User: How does a small protein grip an exposed strand edge, where backbone groups need hydrogen-bond partners and greasy side chains alternate with charged ones? The target is an AAA domain-containing protein from Capnocytophaga.

Target sequence: MKVIHIQGAQNTGKTTLCNRIDEWLLNNRIYELQQLISSRKSGQNSSIKEIIKIEVIKKILPHNDFYAVYDIQFSTGGNKRVIINTLSDCNTITEFENFYNNNKNNGYDVFITTIRNGNTPQKVIKEFYEKELKSINLPTKPNGIINLNKNPITNVVESYAMLYYEFISLFEKLI

Starting minibinder: MRELSVTYIYEKEFTEEMLEEFIKYLKEYIKSLPGKQIVNRRLEFLKNGKKHSVSYTATKDDLEAIKEFYEELKKLI

Backbone model:
Amino acid sequence: MKVIHIQGAQNTGKTTLCNRIDEWLLNNRIYELQQLISSRKSGQNSSIKEIIKIEVIKKILPHNDFYAVYDIQFSTGGNKRVIINTLSDCNTITEFENFYNNNKNNGYDVFITTIRNGNTPQKVIKEFYEKELKSINLPTKPNGIINLNKNPITNVVESYAMLYYEFISLFEKLI
Amino acid sequence: MRELSVTYIYEKEFTEEMLEEFIKYLKEYIKSLPGKQIVNRRLEFLKNGKKHSVSYTATKDDLEAIKEFYEELKKLI
């Protein structure tokens, strides 16, 4: 299982980025952000494989938060199982653990979770997945971190486009 | 053609306001969907403490399919 942190202080846009990731997984593009990224001379070759089938279980939470499991079939064959947690509060960890365990089936390929810097919920979420990774002698460090605290938000749309592109590049390497 | 199946779960009493917000959300998603697509949607919710679900398969993944889904959900709340 590969782990991606969406990391930042309270109200830095972690839930908003998770909703854009959900939109990308469901329709294989973000409408305006892909146009903004493609208009820049990046010169980067992306080989994002086409998604041909998705099965989703999405638990709707207040304030645009959610838990979701995605069973994704790619055009190249093979299936990947992705789980997203958008809440980093300690009061919701038991509810997330129930959702995680009830939908685990044959395990998860990628776990995407929000993380608040330097708080107790961050430690509880980390301990939750680290126990599983330790049991199979895998590293307990996340495979990638998207840090929302490092960039001052001068243009909300453009700032999220860059973070979203960073996420896609990371996710493509891990999936 | 891509196939999408989504189960949406509300673990609380489902209100008319929540239905209106959910339908608005679906209308925004349909505007962003690429090409021809098969979509299966299921909504699970509580009414008077009892679990309900409504589902449909869209060969009509347009505003008319959402309107039919809305009318079925409204009968249950």

Expert: Here the binder's first strand pairs with the target's backbone from Ile52 to Ile60, while its first helix meets the target's Asp22, Glu23 and Leu26. All structures and effects on binding are computed predictions, not measurements.

User: In the first trial, does L4I/E11M make a stronger or weaker binder?

Expert: Weaker, by prediction, so it is dropped. Binder residue 4 trades the target's Ile54 for Leu26. Met11 still touches the target's Lys59 but cannot form glutamate's salt bridge. Either mutation could be responsible.

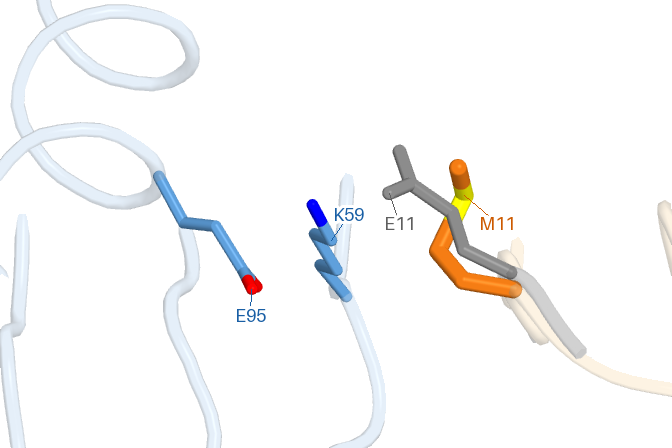
E11M near the target's Lys59 and Glu95, with old side chains gray, new ones orange and target residues blue. Each close-up shows one of several predicted models, with close polar atoms joined by dashes; the description keeps to bonds found in a majority of the models.

User: How would R2D change the interaction?

Expert: It is predicted to weaken it. Arg2, on the binder's first strand, hydrogen-bonds to the backbone of the target's Leu26 and lies against Asn27, Ile51 and Ile52. Aspartate keeps none of this, pairing instead with Ile52 through its backbone. Despite new packing elsewhere, arginine's reach and hydrogen-bond donors are probably missed.

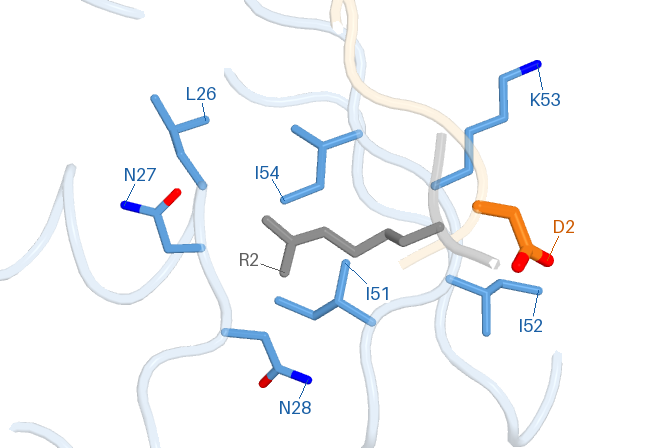
R2D beside the target's Leu26 to Asn28 and Ile51 to Ile54.

User: Is S5T worse than the running best?

Expert: No, it is predicted to be equivalent, and Ser5 stays. Both residues pair with the backbone of the target's Ile54 and Val56 and touch Glu55, so the added methyl seems to contribute little.

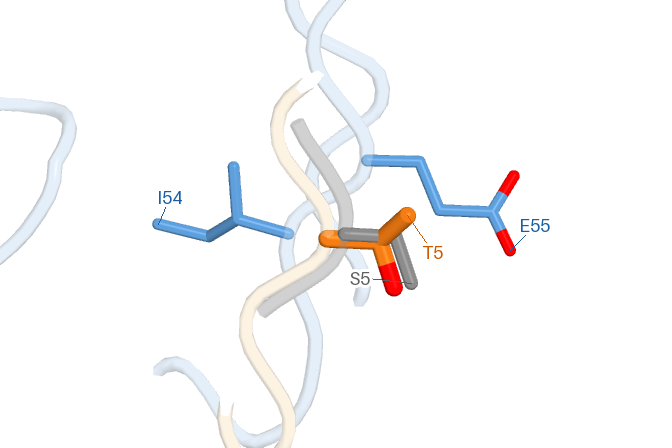
S5T with the target's Ile54 and Glu55.

User: Would you call S5I/L33Q stronger or weaker?

Expert: Stronger in the prediction, making it the running best. Ile5 repeats serine's contacts. In a binder loop, Leu33 grazed the target's Leu26 and Asn27, while Gln33 has no lasting contact. Binder Arg2 gains a hydrogen bond to the backbone of the target's Leu25. Neither mutation can be credited separately.

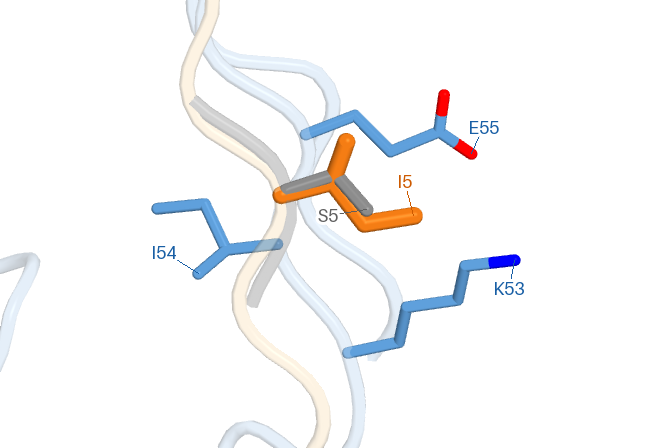
S5I across from the target's Lys53, Ile54 and Glu55.

User: What would L4I alone do now?

Expert: It is predicted to strengthen binding and is carried forward. Leu4 only brushes the target's Leu26 and Ile54 in this background, whereas Ile4 packs against both, though contacts elsewhere come and go. The branched side chain plausibly suits both the strand and this greasy patch. Suspicion for the first trial shifts toward E11M, although the background differs.

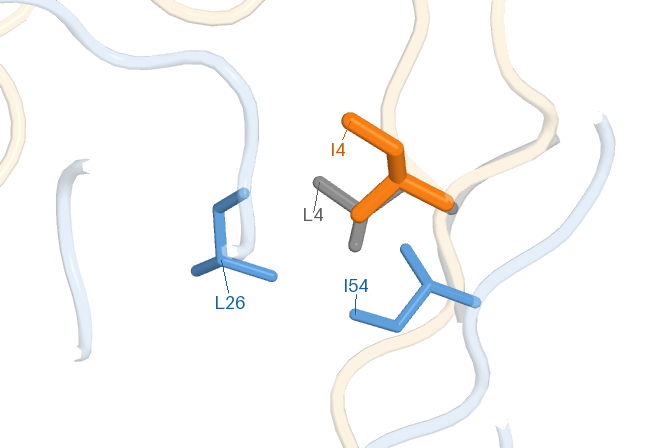
L4I with the target's Leu26 and Ile54.

User: Is I5L/E11P/Y29L/S32G worse than the running best?

Expert: No, it is predicted to be better and takes over. Leu5 keeps the strand pairing, and Pro11 rests against the target's Lys59 in place of the salt bridge. On the binder's helix, Leu29 exchanges tyrosine's hydrogen bond to the target's Asp22 for packing against Glu23 and Leu26. Gly32, like serine, only skims the target.

Binder Tyr25 now bonds to Asp22, and Ile9 and Tyr10 regain the target's Ile60, while Ile4 loses Leu26. The gain belongs to the whole set.

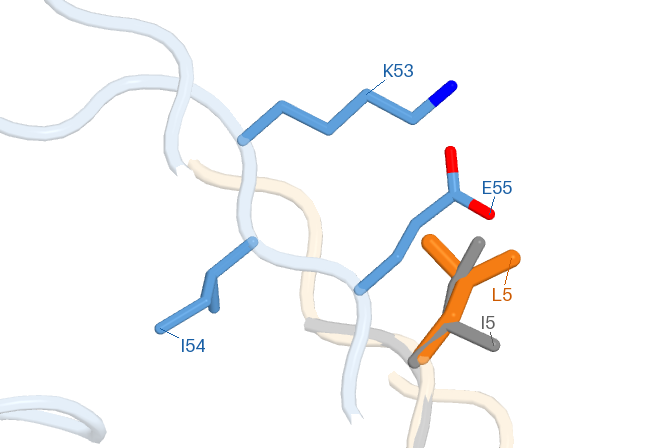
I5L opposite the target's Lys53, Ile54 and Glu55.

User: Does E3K/L5S/Y10F/G32S bind more strongly or more weakly?

Expert: Much more weakly, by prediction, and it is discarded. Binder Glu3 and Leu5 paired with the target strand, Tyr10 covered its Ile60, and Gly32 lay at the fringe. The variant has no reliable placement, so contacts cannot identify the cause.

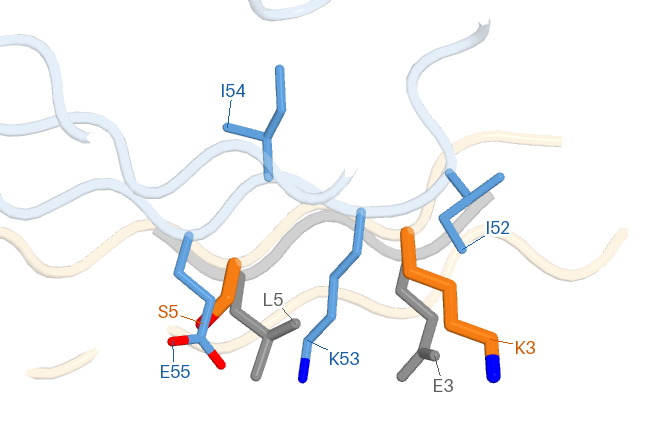
L5S and E3K with the target's Ile52 to Glu55.

User: How would M1V/Y8H/Y25F/K31A affect binding?

Expert: It is predicted to weaken it greatly, again with no trustworthy bound structure. Binder Met1 was peripheral and Lys31 sat near the target's like-charged Arg29. Tyr8 packed against the target's Lys58 and Ile60, and Tyr25 hydrogen-bonded to Asp22 and Lys58. Histidine's smaller ring and phenylalanine's missing hydroxyl are only suspects.

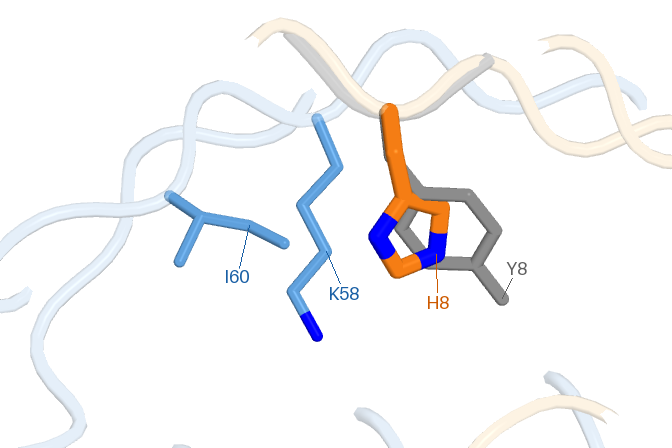
Y8H near the target's Lys58 and Ile60.

User: Is L5S alone worse than the running best?

Expert: No, the prediction is comparable, and Leu5 stays. Serine preserves the backbone bonds to the target's Ile54 and Val56 and the contact with Glu55. This position appears to work mainly through its backbone.

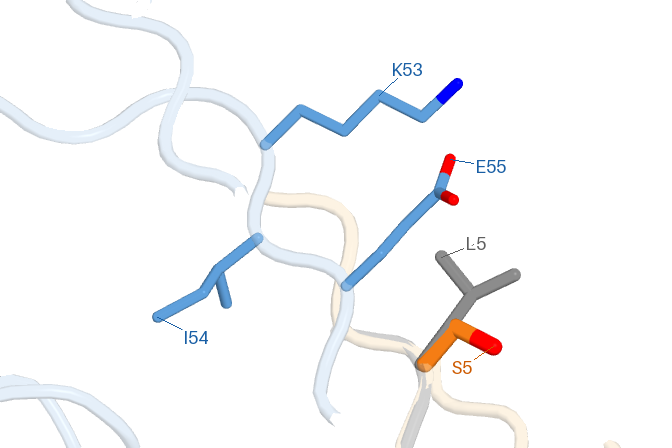
L5S facing the target's Lys53, Ile54 and Glu55.

User: Would F22N/E28K/L29F/K31F be stronger or weaker?

Expert: Far weaker, as modelled, so it is set aside. Along the binder's helix, Asn22 loses phenylalanine's contact with the target's Ile60, Lys28 loses a backbone hydrogen bond with Arg29, and Phe29 keeps Leu26 but not Glu23. Phe31 makes no steady contact, and Tyr25 releases the target's Lys58. The helix may sit less well, but no mutation is isolated.

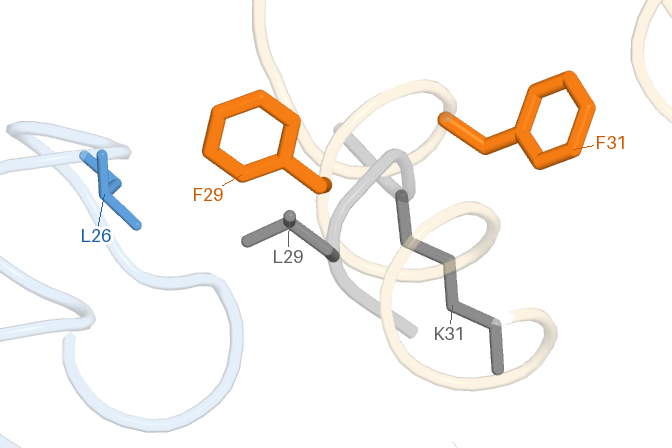
L29F and K31F with the target's Leu26, the old binder laid onto the new pose.

User: What would E3K/L5S/Y25E/E28K do to the interaction?

Expert: It likely wouldn't change predicted binding, and the running best stands. Lys3 and Ser5 keep the strand contacts. Glu25 and Lys28 lose the bonds to the target's Asp22, Lys58 and Arg29, and binder Phe22 leaves Ile60. Those helix contacts look dispensable here, which cautions against blaming their loss for earlier outcomes.

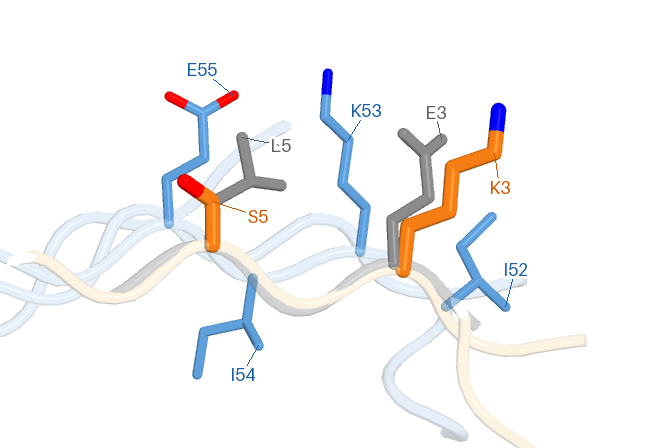
L5S and E3K alongside the target's Ile52 to Glu55.

User: Is V6I/K51E worse than the running best?

Expert: Yes, it is predicted to be far worse. Ile6 touches the target's Val56 as valine did, and Glu51, on the binder's third strand, adds a salt bridge to the target's Lys59 where lysine had no steady contact. The contacts don't explain the drop, though crowding at position 6 is conceivable.

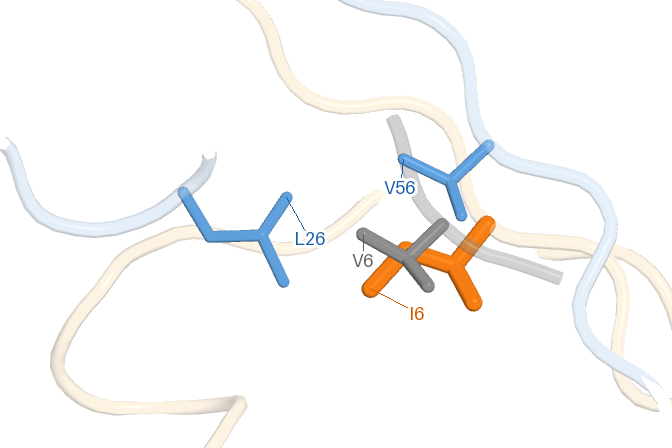
V6I near the target's Leu26 and Val56.

User: Does E3Q/I4K/V6L/G32V give a stronger or weaker binder?

Expert: A much weaker one is predicted, with no dependable placement. Binder Ile4 and Val6 rested on the target's Ile54 and Val56, so a charge and a larger side chain may fit poorly there. The mutations at strand residue 3 and loop residue 32 could also contribute.

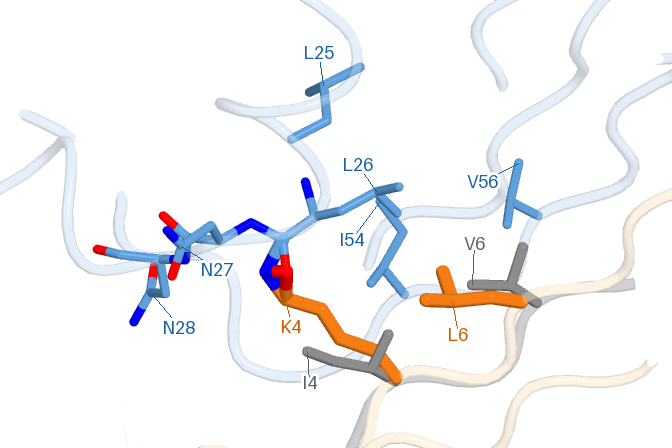
I4K and V6L with the target's Leu25 to Asn28, Ile54 and Val56.

User: How would L5I/I9V change things?

Expert: Predicted binding stays about the same, so neither is kept. Ile5 retains its contacts, and Val9 pairs with the backbone of the target's Lys58 and Ile60 just as isoleucine did. A new salt bridge from binder Glu3 to the target's Lys53 brings no evident net gain.

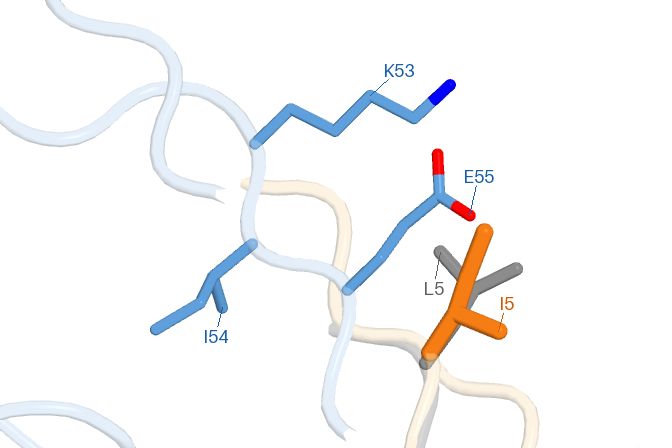
L5I next to the target's Lys53, Ile54 and Glu55.

User: Is E3Q/V6I/E28S/K31S worse than the running best?

Expert: Yes, far worse by prediction. Gln3 keeps its contacts, Ser28 loses the bond with the target's Arg29, and Ser31 merely grazes that residue. Ile6 reaches the target's Leu26 as well as Val56, while binder Leu29 leaves Leu26, Tyr25 releases Asp22, and Ile9 unpairs from Ile60. Every variant enlarging Val6 has fared badly, though always alongside other mutations.

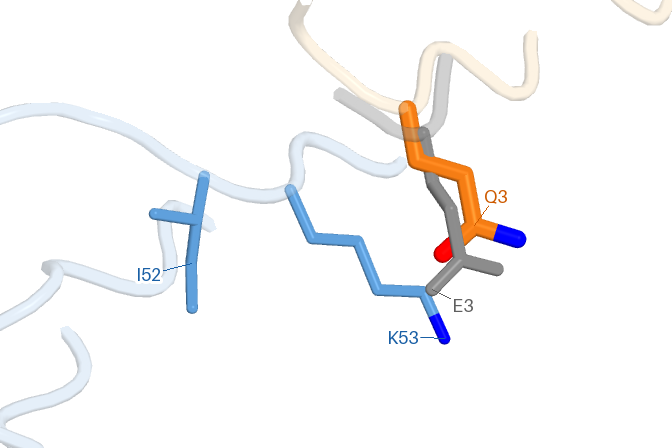
E3Q with the target's Ile52 and Lys53.

User: Would P11V be stronger or weaker?

Expert: It is predicted to be far weaker. Pro11, just past the binder's first strand, touches the target's Lys59, but Val11 lands by Lys53 because the binder docks differently. Proline may help define the strand's end, although glutamate also supported the original arrangement.

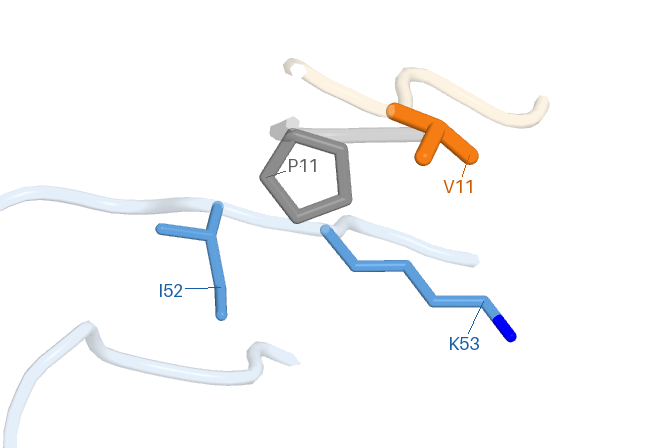
P11V with the target's Ile52 and Lys53, the old binder laid onto the new pose.

User: What effect would R2K/E3Q/L5A/L29Q have?

Expert: It is predicted to weaken binding. Lys2 keeps the target's Leu25 and Ile51 but loses arginine's hold on Leu26. Gln3 and Ala5 remain paired, though alanine misses Glu55. Gln29 leaves the target's Glu23 and Leu26 to bond with Asn28, and binder Phe22 slips off Ile60. Reduced cover on Leu26 is one plausible cause.

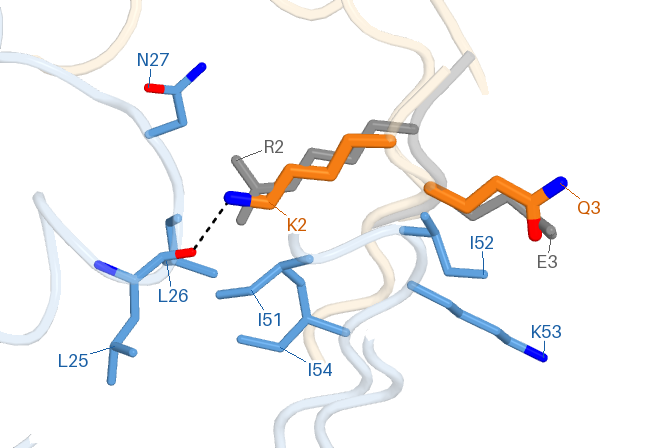
R2K and E3Q near the target's Leu25 to Asn27 and Ile51 to Ile54.

User: Which design is best overall, and what does this target want?

Expert: The best comes from the sixth trial. It carries L4I/S5L/E11P/Y29L/S32G/L33Q and is predicted to bind far better than the start, with a confidently modelled interface.

Final sequence: MREILVTYIYPKEFTEEMLEEFIKYLKELIKGQPGKQIVNRRLEFLKNGKKHSVSYTATKDDLEAIKEFYEELKKLI

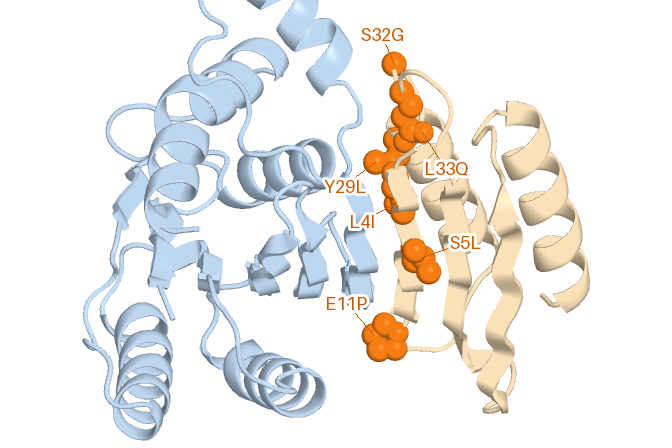
The final complex, with the target pale blue, the binder pale orange and side chains that differ from the start as orange spheres.

The predictions favor a binder strand whose residues 3, 5, 7 and 9 pair with the target's backbone from Ile52 to Ile60. Side chains at 3, 5 and 9 have some latitude, especially at 5. The intervening positions carry the packing: isoleucine at 4 against the target's Ile54, valine at 6 against Val56, and tyrosines at 8 and 10 over Ile60. Arginine at 2 reaches the backbone of the target's Leu25 and Leu26, leucine at 29 covers Leu26, and proline at 11 rests against Lys59.

The clearest things to avoid are aspartate at 2 and valine at 11. Evidence from combined mutations also discourages extra bulk at 6, charge at 4, and phenylalanine or glutamine at 29. An added salt bridge alone is no assurance of better predicted binding.